Design review of a minibinder against an archaeal ACT domain protein

The site on this archaeal ACT domain protein posed a mixed chemical problem: a binder had to cover leucine, methionine and isoleucine side chains while accommodating the polar and charged groups beside them.

Target sequence: MATISNIGELLKKMQPELRDGKFYFCSVEPSQLMSLASLLDCVLCIQREKEGLSVVFSEDAKESMETICSKKIIGPFALITLNVHSDLLAVGFLAKITAALAKEGISANAMSAYHHDHLLVPYGLKGDAMGALKALGN

Starting binder, 66 residues: GPPEQEVEVIPDASPDELERKADRFAALFRALSGEDVPITVTRNADGSVVAQFGDTKRATWRKRAR

Structure prediction before any mutation:
């Protein structure tokens, strides 16, 4: 059982990376899954929820997704990947990160994935978000 | 939703690349659709690839027209 209990060290190693482009969020009825066949390269994440499929997608799919989404498309967001390996994260790592962003007035949606954690932040705040994350790693 | 989908891929796409895209979507459909239907992926003579989902749903991947 590997133990990484030093949040400070995880923050120093997190290596935030701002990904190119704009991303959006919407809901898709499961009956519309076939409509995603041509858009799959632009889809970052699909989560099955009781209310439907929650889809995160790149701006290249925005026009097409406007006819597919069952709810208002939310965005634009910037995507930030935290390059530290997620299975090594200590308890409270994401909580510390989101609190630091909130202190700077930056809303964030965190997506924990198998290899890494990812953050969606308002696109216009991407520079401020990167600055806050890098400051945490000092 | 729509029973047929035409997927247009860049003009350099090989038949193997089209099949890989079809296989990827077929796996996604199995995971997310909630439908327990047969899925077949077939390469057509013209190099396009069709995925059939049960009796009524189909998607076709093909090279983009010039």
């Amino acid at each position: 059982m590997a133990t990484i209990s030093n949040i400070g060290e995880l923050l120093k190693k997190m290596q935030p990376e701002l990904r190119d482009g704009k991303f959006y969020f919407c809901s898709v009825e499961p009956s519309q899954l076939m409509s995603l066949a041509s858009l799959l390269d632009c889809v970052l994440c699909i989560q099955r929820e009781k209310e439907g499929l929650s889809v995160v997608f790149s701006e290249d799919a925005k026009e097409s997704m406007e006819t597919i989404c069952s709810k208002k498309i939310i965005g634009p967001f910037a995507l930030i990947t935290l390059n530290v390996h997620s299975d090594l994260l200590a308890v409270g790592f994401l909580a510390k990160i989101t609190a630091a962003l909130a202190k700077e007035g930056i809303s964030a949606n965190a997506m924990s994935a198998y290899h890494h954690d990812h953050l969606l932040v308002p696109y216009g705040l991407k520079g401020d978000a990167m600055g806050a994350l890098k400051a945490l790693g000092n | 939703g729509p029973p047929e989908q035409e997927v247009e891929v860049i003009p350099d796409a090989s038949p193997d690349e089209l099949e890989r895209k079809a296989d990827r979507f077929a796996a996604l459909f199995r995971a997310l659709s909630g439908e327990d239907v047969p899925i077949t992926v077939t390469r057509n003579a013209d190099g396009s690839v069709v995925a059939q989902f049960g009796d009524t749903k189909r998607a076709t991947w093909r090279k983009r027209a010039r």

All structures and outcomes here came from a predictive model, and none was measured at the bench. Each variant changed the binder and was compared with the current lead, initially the starting design.

Variant 1. V7S put a small hydroxyl side chain on the binder's first strand, where valine had rested against target A37 and S38. Predicted affinity was lower, and the model could not place the binder reliably. The valine probably supplied nonpolar cover that serine could not.

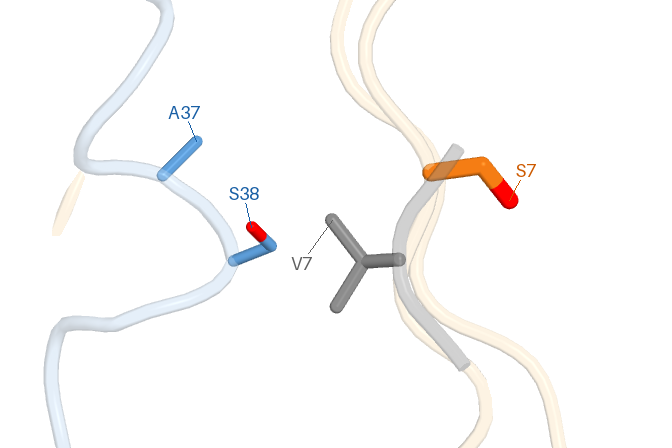
V7S beside target A37 and S38, with the old side chain in gray, the new one in orange and target residues in blue. Dashes in these pictures mark polar contacts in a single prediction; a bond that most other predictions lack is treated as absent in the text.

Variant 2. F53Y added a hydroxyl to a third-strand ring that lay against target M34. By the model, this variant was far less likely to bind. Its docking was uncertain, perhaps because the hydroxyl found neither room nor a hydrogen-bond partner.

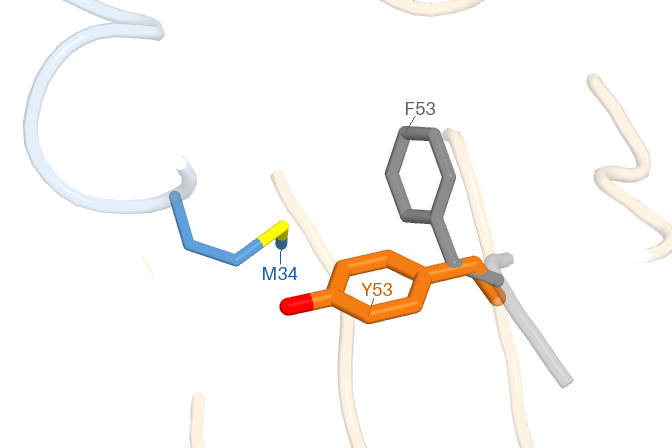
F53Y and target M34, with the variant laid onto the earlier design's pose.

Variant 3. R24N+T56D changed a helix arginine that grazed target L40 and D41, and a loop threonine with no lasting target contact. The pair scored above the starting design and became the current lead. Neither new residue held a steady contact, so the interface did not explain the gain or show which change mattered.

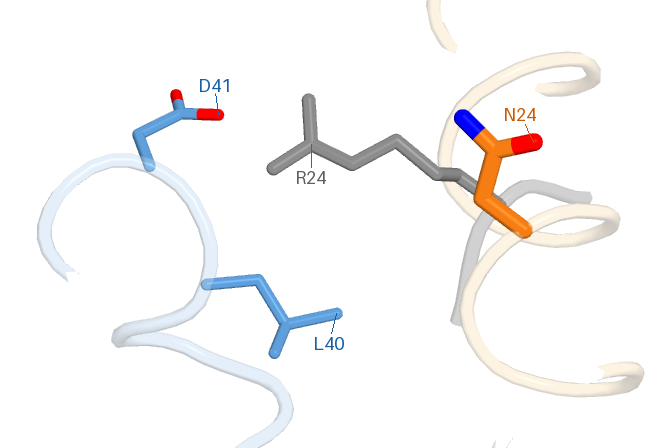
R24N near target L40 and D41.

Variant 4. K21R exchanged one positive side chain for another at a helix position that formed a salt bridge with target D41. Predicted affinity was higher, and the change was carried forward. Arginine kept the bridge, and its longer reach and flat guanidinium group may have met the carboxylate with better geometry.

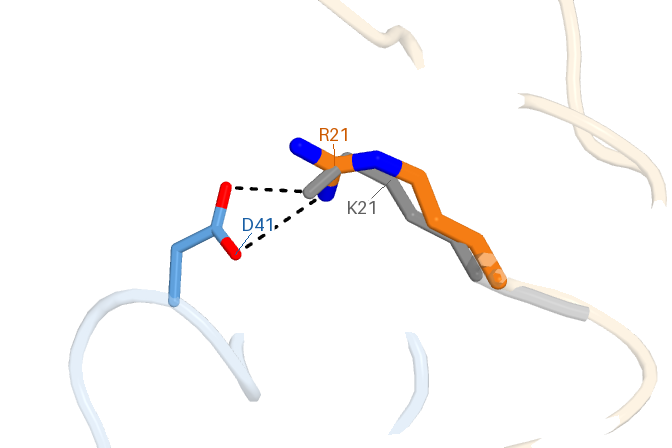
K21R beside target D41.

Variant 5. R21Y+F25L replaced that bridging arginine and a helix phenylalanine seated among target L33, M34, A37 and L40. The variant was predicted to bind much more weakly, and no dependable arrangement emerged. Losing the charge, the large ring or both could have been responsible.

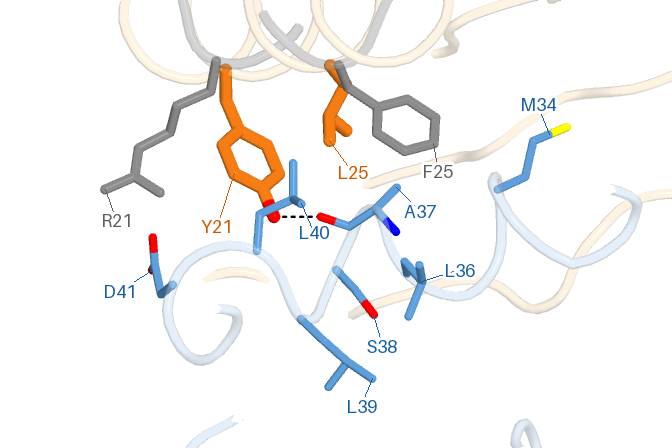
R21Y+F25L with target M34, A37, L40, D41 and nearby residues.

Variant 6. F29H+K57D altered a helix phenylalanine touching target L33 and M34, and a fourth-strand lysine lying along the same methionine. It scored far below the current lead, with the binder's position unresolved. Both changes plausibly thinned the nonpolar cover around target M34, though their effects could not be separated.

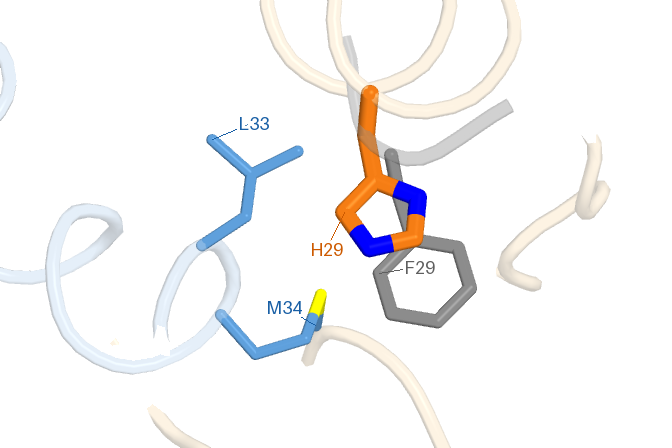
F29H beside target L33 and M34.

Variant 7. In Q5I+R21K+L32V, the glutamine had touched target M34 and A37, the arginine had paired with target D41, and the leucine had met target I46 and L53. Together the changes were expected to hurt. Binder I5 retained only the methionine, K21 kept the bridge, and V32 met target L33 and I46. Binder F25 also gained target L36, while binder L28 lost target L40. Undoing the earlier K21R gain may have contributed, but no change was isolated.

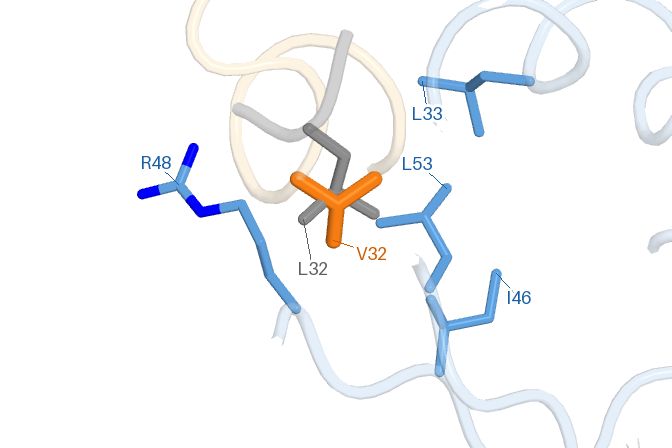
L32V among target L33, I46, R48 and L53.

Variant 8. G1K+Q5A+L28Q changed the terminal glycine, whose backbone hydrogen-bonded to that of target S31, the glutamine against target M34 and A37, and a leucine against target L40. Predicted affinity fell sharply, and the model settled on no clear complex. A polar amide in the helix's nonpolar face was one possible cause among the three changes.

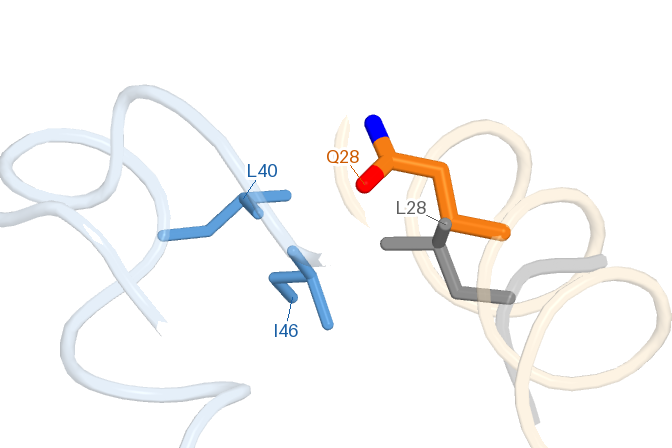
L28Q near target L40 and I46.

Variant 9. F25L, now alone, removed the ring lodged among target L33, M34, A37 and L40. The model rated binding far less likely and gave no firm placement. Leucine was hydrophobic too, so size or shape probably mattered. This change could by itself have accounted for variant 5, leaving the effect of R21Y unknown.

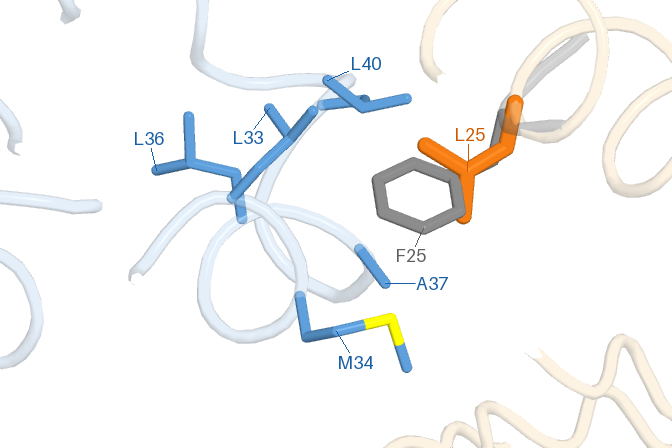
F25L laid onto the earlier design's pose, with target L33, M34, L36, A37 and L40.

Variant 10. N24R+A31R+L32V changed an asparagine with no stable contact, an alanine whose backbone hydrogen-bonded to target R48, and the leucine against target I46 and L53. This variant was predicted to bind more tightly and became the current lead. The restored R24 formed a salt bridge with target D41, lay against target L40 and hydrogen-bonded to its backbone. Binder R31 bonded to the backbone of target I46, and V32 nestled against target L33, I46 and L53. The backbones of binder V32 and S33 engaged target R48, although binder L28 lost target L40. Since R24 had only grazed the target at the start, the changes may have worked together to reseat the helix.

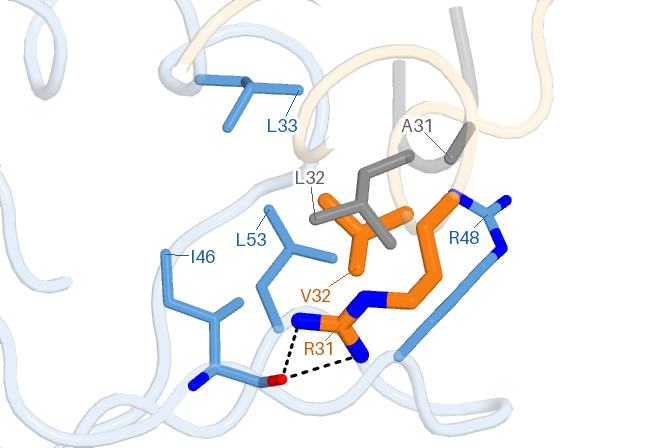
A31R+L32V with target L33, I46, R48 and L53.

Variant 11. A59K placed a long, charged side chain on the fourth strand, where alanine had just brushed target M34 and A37. It scored far below the current lead and could not be docked with confidence. The light contact may have concealed a tight space with no room for lysine.

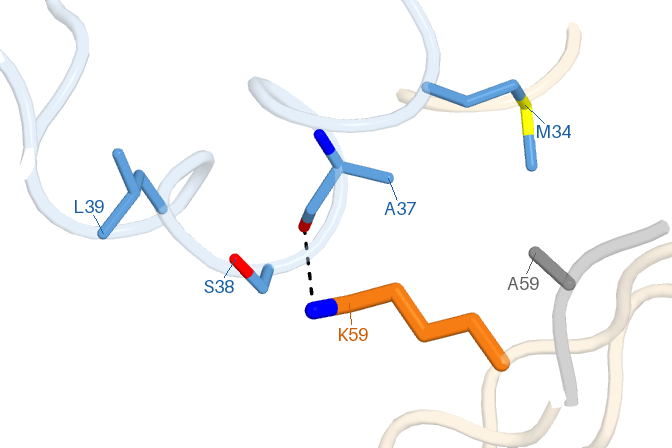
A59K near target M34, A37, S38 and L39.

Variant 12. R24F substituted an aromatic ring for the arginine engaging target L40 and D41. Predicted affinity was much lower. The ring still touched target L40, but the salt bridge and hydrogen bond disappeared. Binder R31 and V32 lost target I46, and G1 lost target S31, while the R31 backbone gained a bond to target R48. Because asparagine had been tolerated here earlier, the bulky ring may have shifted the binder in addition to removing polar contacts.

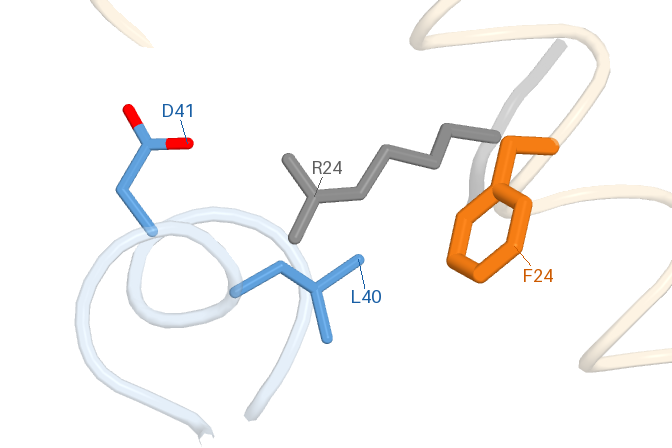
R24F beside target L40 and D41.

Variant 13. F29I traded the ring against target L33 and M34 for a branched aliphatic side chain. The change was expected to hurt greatly, and the binding mode became uncertain. Hydrophobicity alone was apparently insufficient, perhaps because a flat ring fitted better against the methionine.

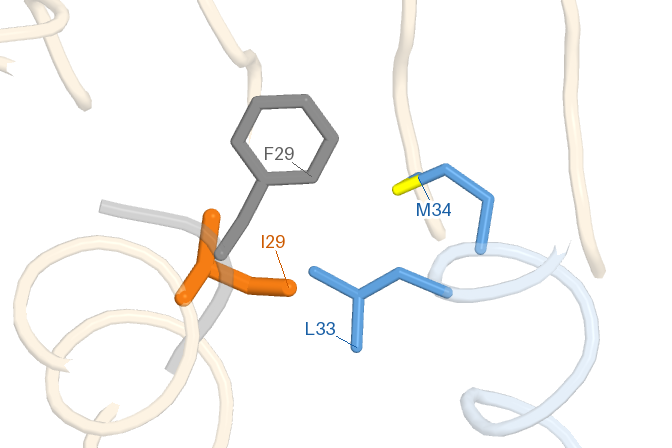
F29I beside target L33 and M34.

Variant 14. F25M offered a flexible thioether in place of the ring contacting target L33, M34, A37 and L40. Much weaker binding was predicted, without a well-defined complex. Like leucine, methionine probably lacked the broad, rigid surface needed to span these residues.

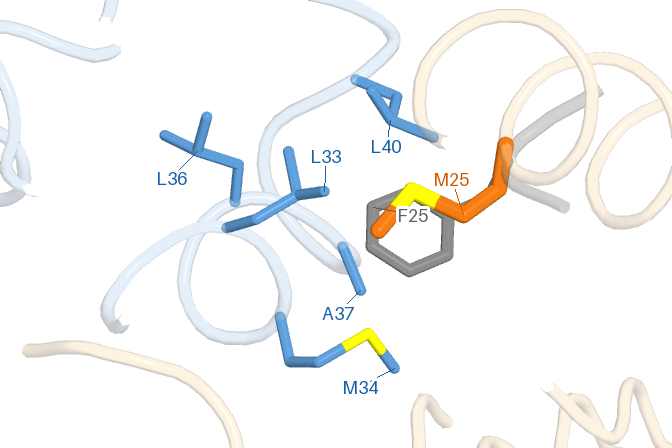
F25M among target L33, M34, L36, A37 and L40.

Variant 15. F29Q+S33T replaced the phenylalanine on target L33 and M34, and the loop serine whose backbone bonded to target R48. The pair was far less likely to bind, by the model, which found no reliable fit. Loss of the ring was a reasonable suspect given F29I, but the threonine's share remained unknown.

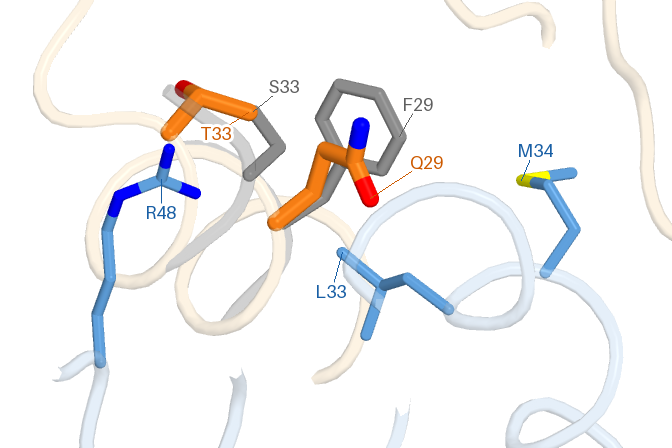
F29Q+S33T laid onto the earlier design's pose, with target L33, M34 and R48.

Variant 16. F25Q introduced an amide where phenylalanine had covered target L33, M34, A37 and L40. It scored far below the current lead, and its placement was doubtful. Glutamine probably added the cost of burying a polar group to the loss of the ring.

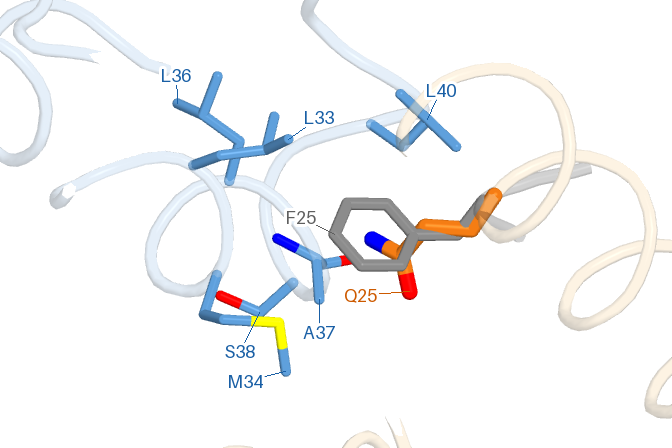
F25Q laid onto the earlier design's pose, with target L33, M34, L36, A37, S38 and L40.

Variant 17. R31L+S33L put leucines in place of the arginine bonded to the backbone of target I46 and the serine linked to target R48. Predicted affinity dropped steeply, leaving no trustworthy contacts to inspect. A leucine side chain could not donate arginine's hydrogen bond, and extra bulk may have disturbed the binder's loop, but neither effect was isolated.

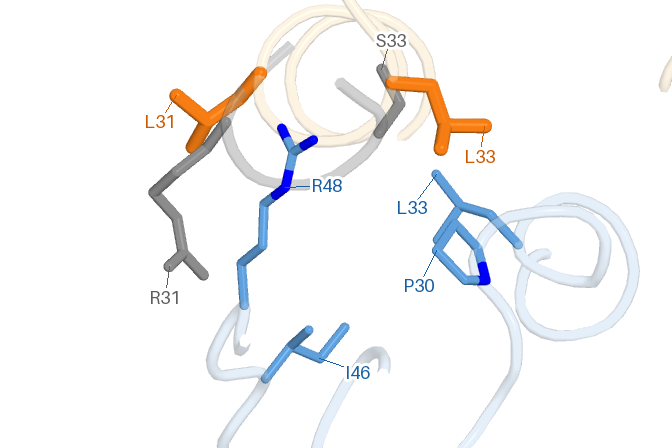
R31L+S33L near target P30, L33, I46 and R48.

Variant 18. G1Y added a large ring at the terminus, where the glycine backbone had hydrogen-bonded to target S31 and Q32. The variant was predicted to bind more weakly. Tyrosine leaned on both residues but lost the hydrogen bonds, suggesting that packing was a poor exchange at this polar edge.

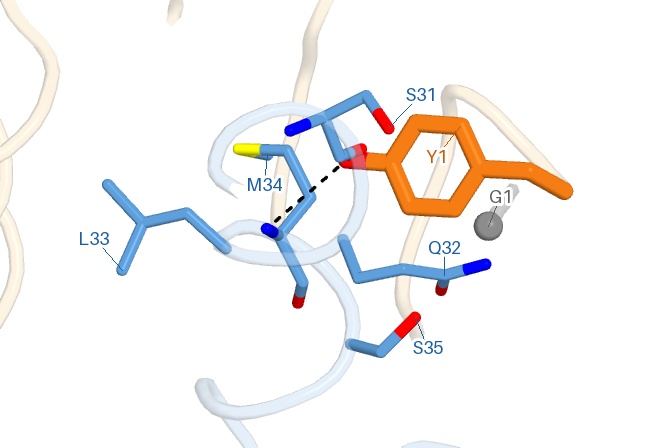
G1Y with target S31, Q32, L33, M34 and S35.

Variant 19. P3A+F25Q+A59G changed a loop proline that skimmed target M34, the phenylalanine among target L33, M34, A37 and L40, and the alanine brushing target M34 and A37. The combination was expected to hurt severely, and the model could not position it convincingly. F25Q alone had caused a large loss, so little could be learned about its companions.

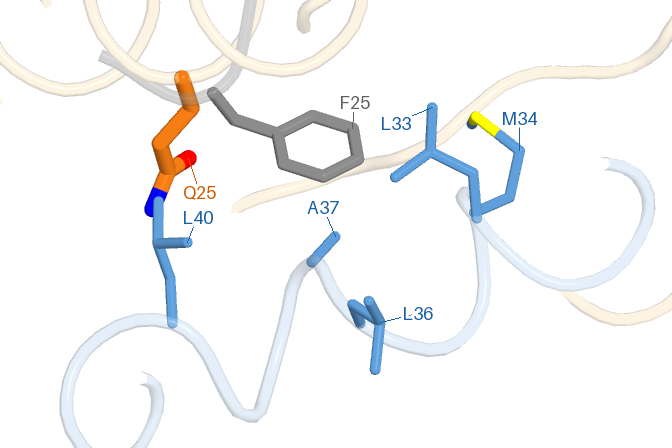
F25Q laid onto the earlier design's pose, with target L33, M34, L36, A37 and L40.

The best design was variant 10, which scored far above the start and had a confidently predicted interface. Its net changes were K21R+A31R+L32V+T56D, with position 24 returned to arginine.

Final sequence: GPPEQEVEVIPDASPDELERRADRFAALFRRVSGEDVPITVTRNADGSVVAQFGDDKRATWRKRAR

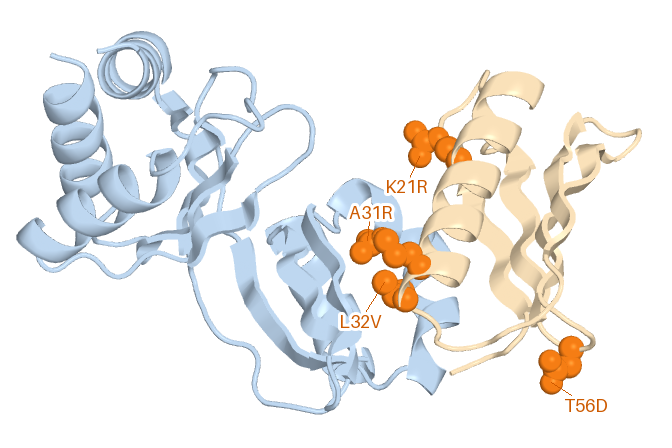
The final complex, with the target in pale blue, the binder in pale orange and side chains that differ from the start as orange spheres.

The predictions favored an aromatic center over target L33, M34, A37 and L40, carried by binder F25, F29 and F53. Every replacement tried at those positions scored far lower, even conservative ones. Beside that center, they favored nonpolar V7 over serine and small A59 over lysine. Binder L28 and V32 covered target I46, while Q5 and K57 flanked target M34, though none of these was tested alone.

Around the rim, the predictions favored charge pairing and backbone hydrogen bonds: binder R21 and R24 facing target D41, R31 reaching the backbone of target I46, the V32 and S33 backbones meeting target R48, and G1 beside target S31 and Q32. Support for R31 and V32 came only from combined changes. By the model, the things to avoid were shrinking the central rings or making them polar, crowding binder position 59, and trading the rim's polar contacts for hydrophobic bulk.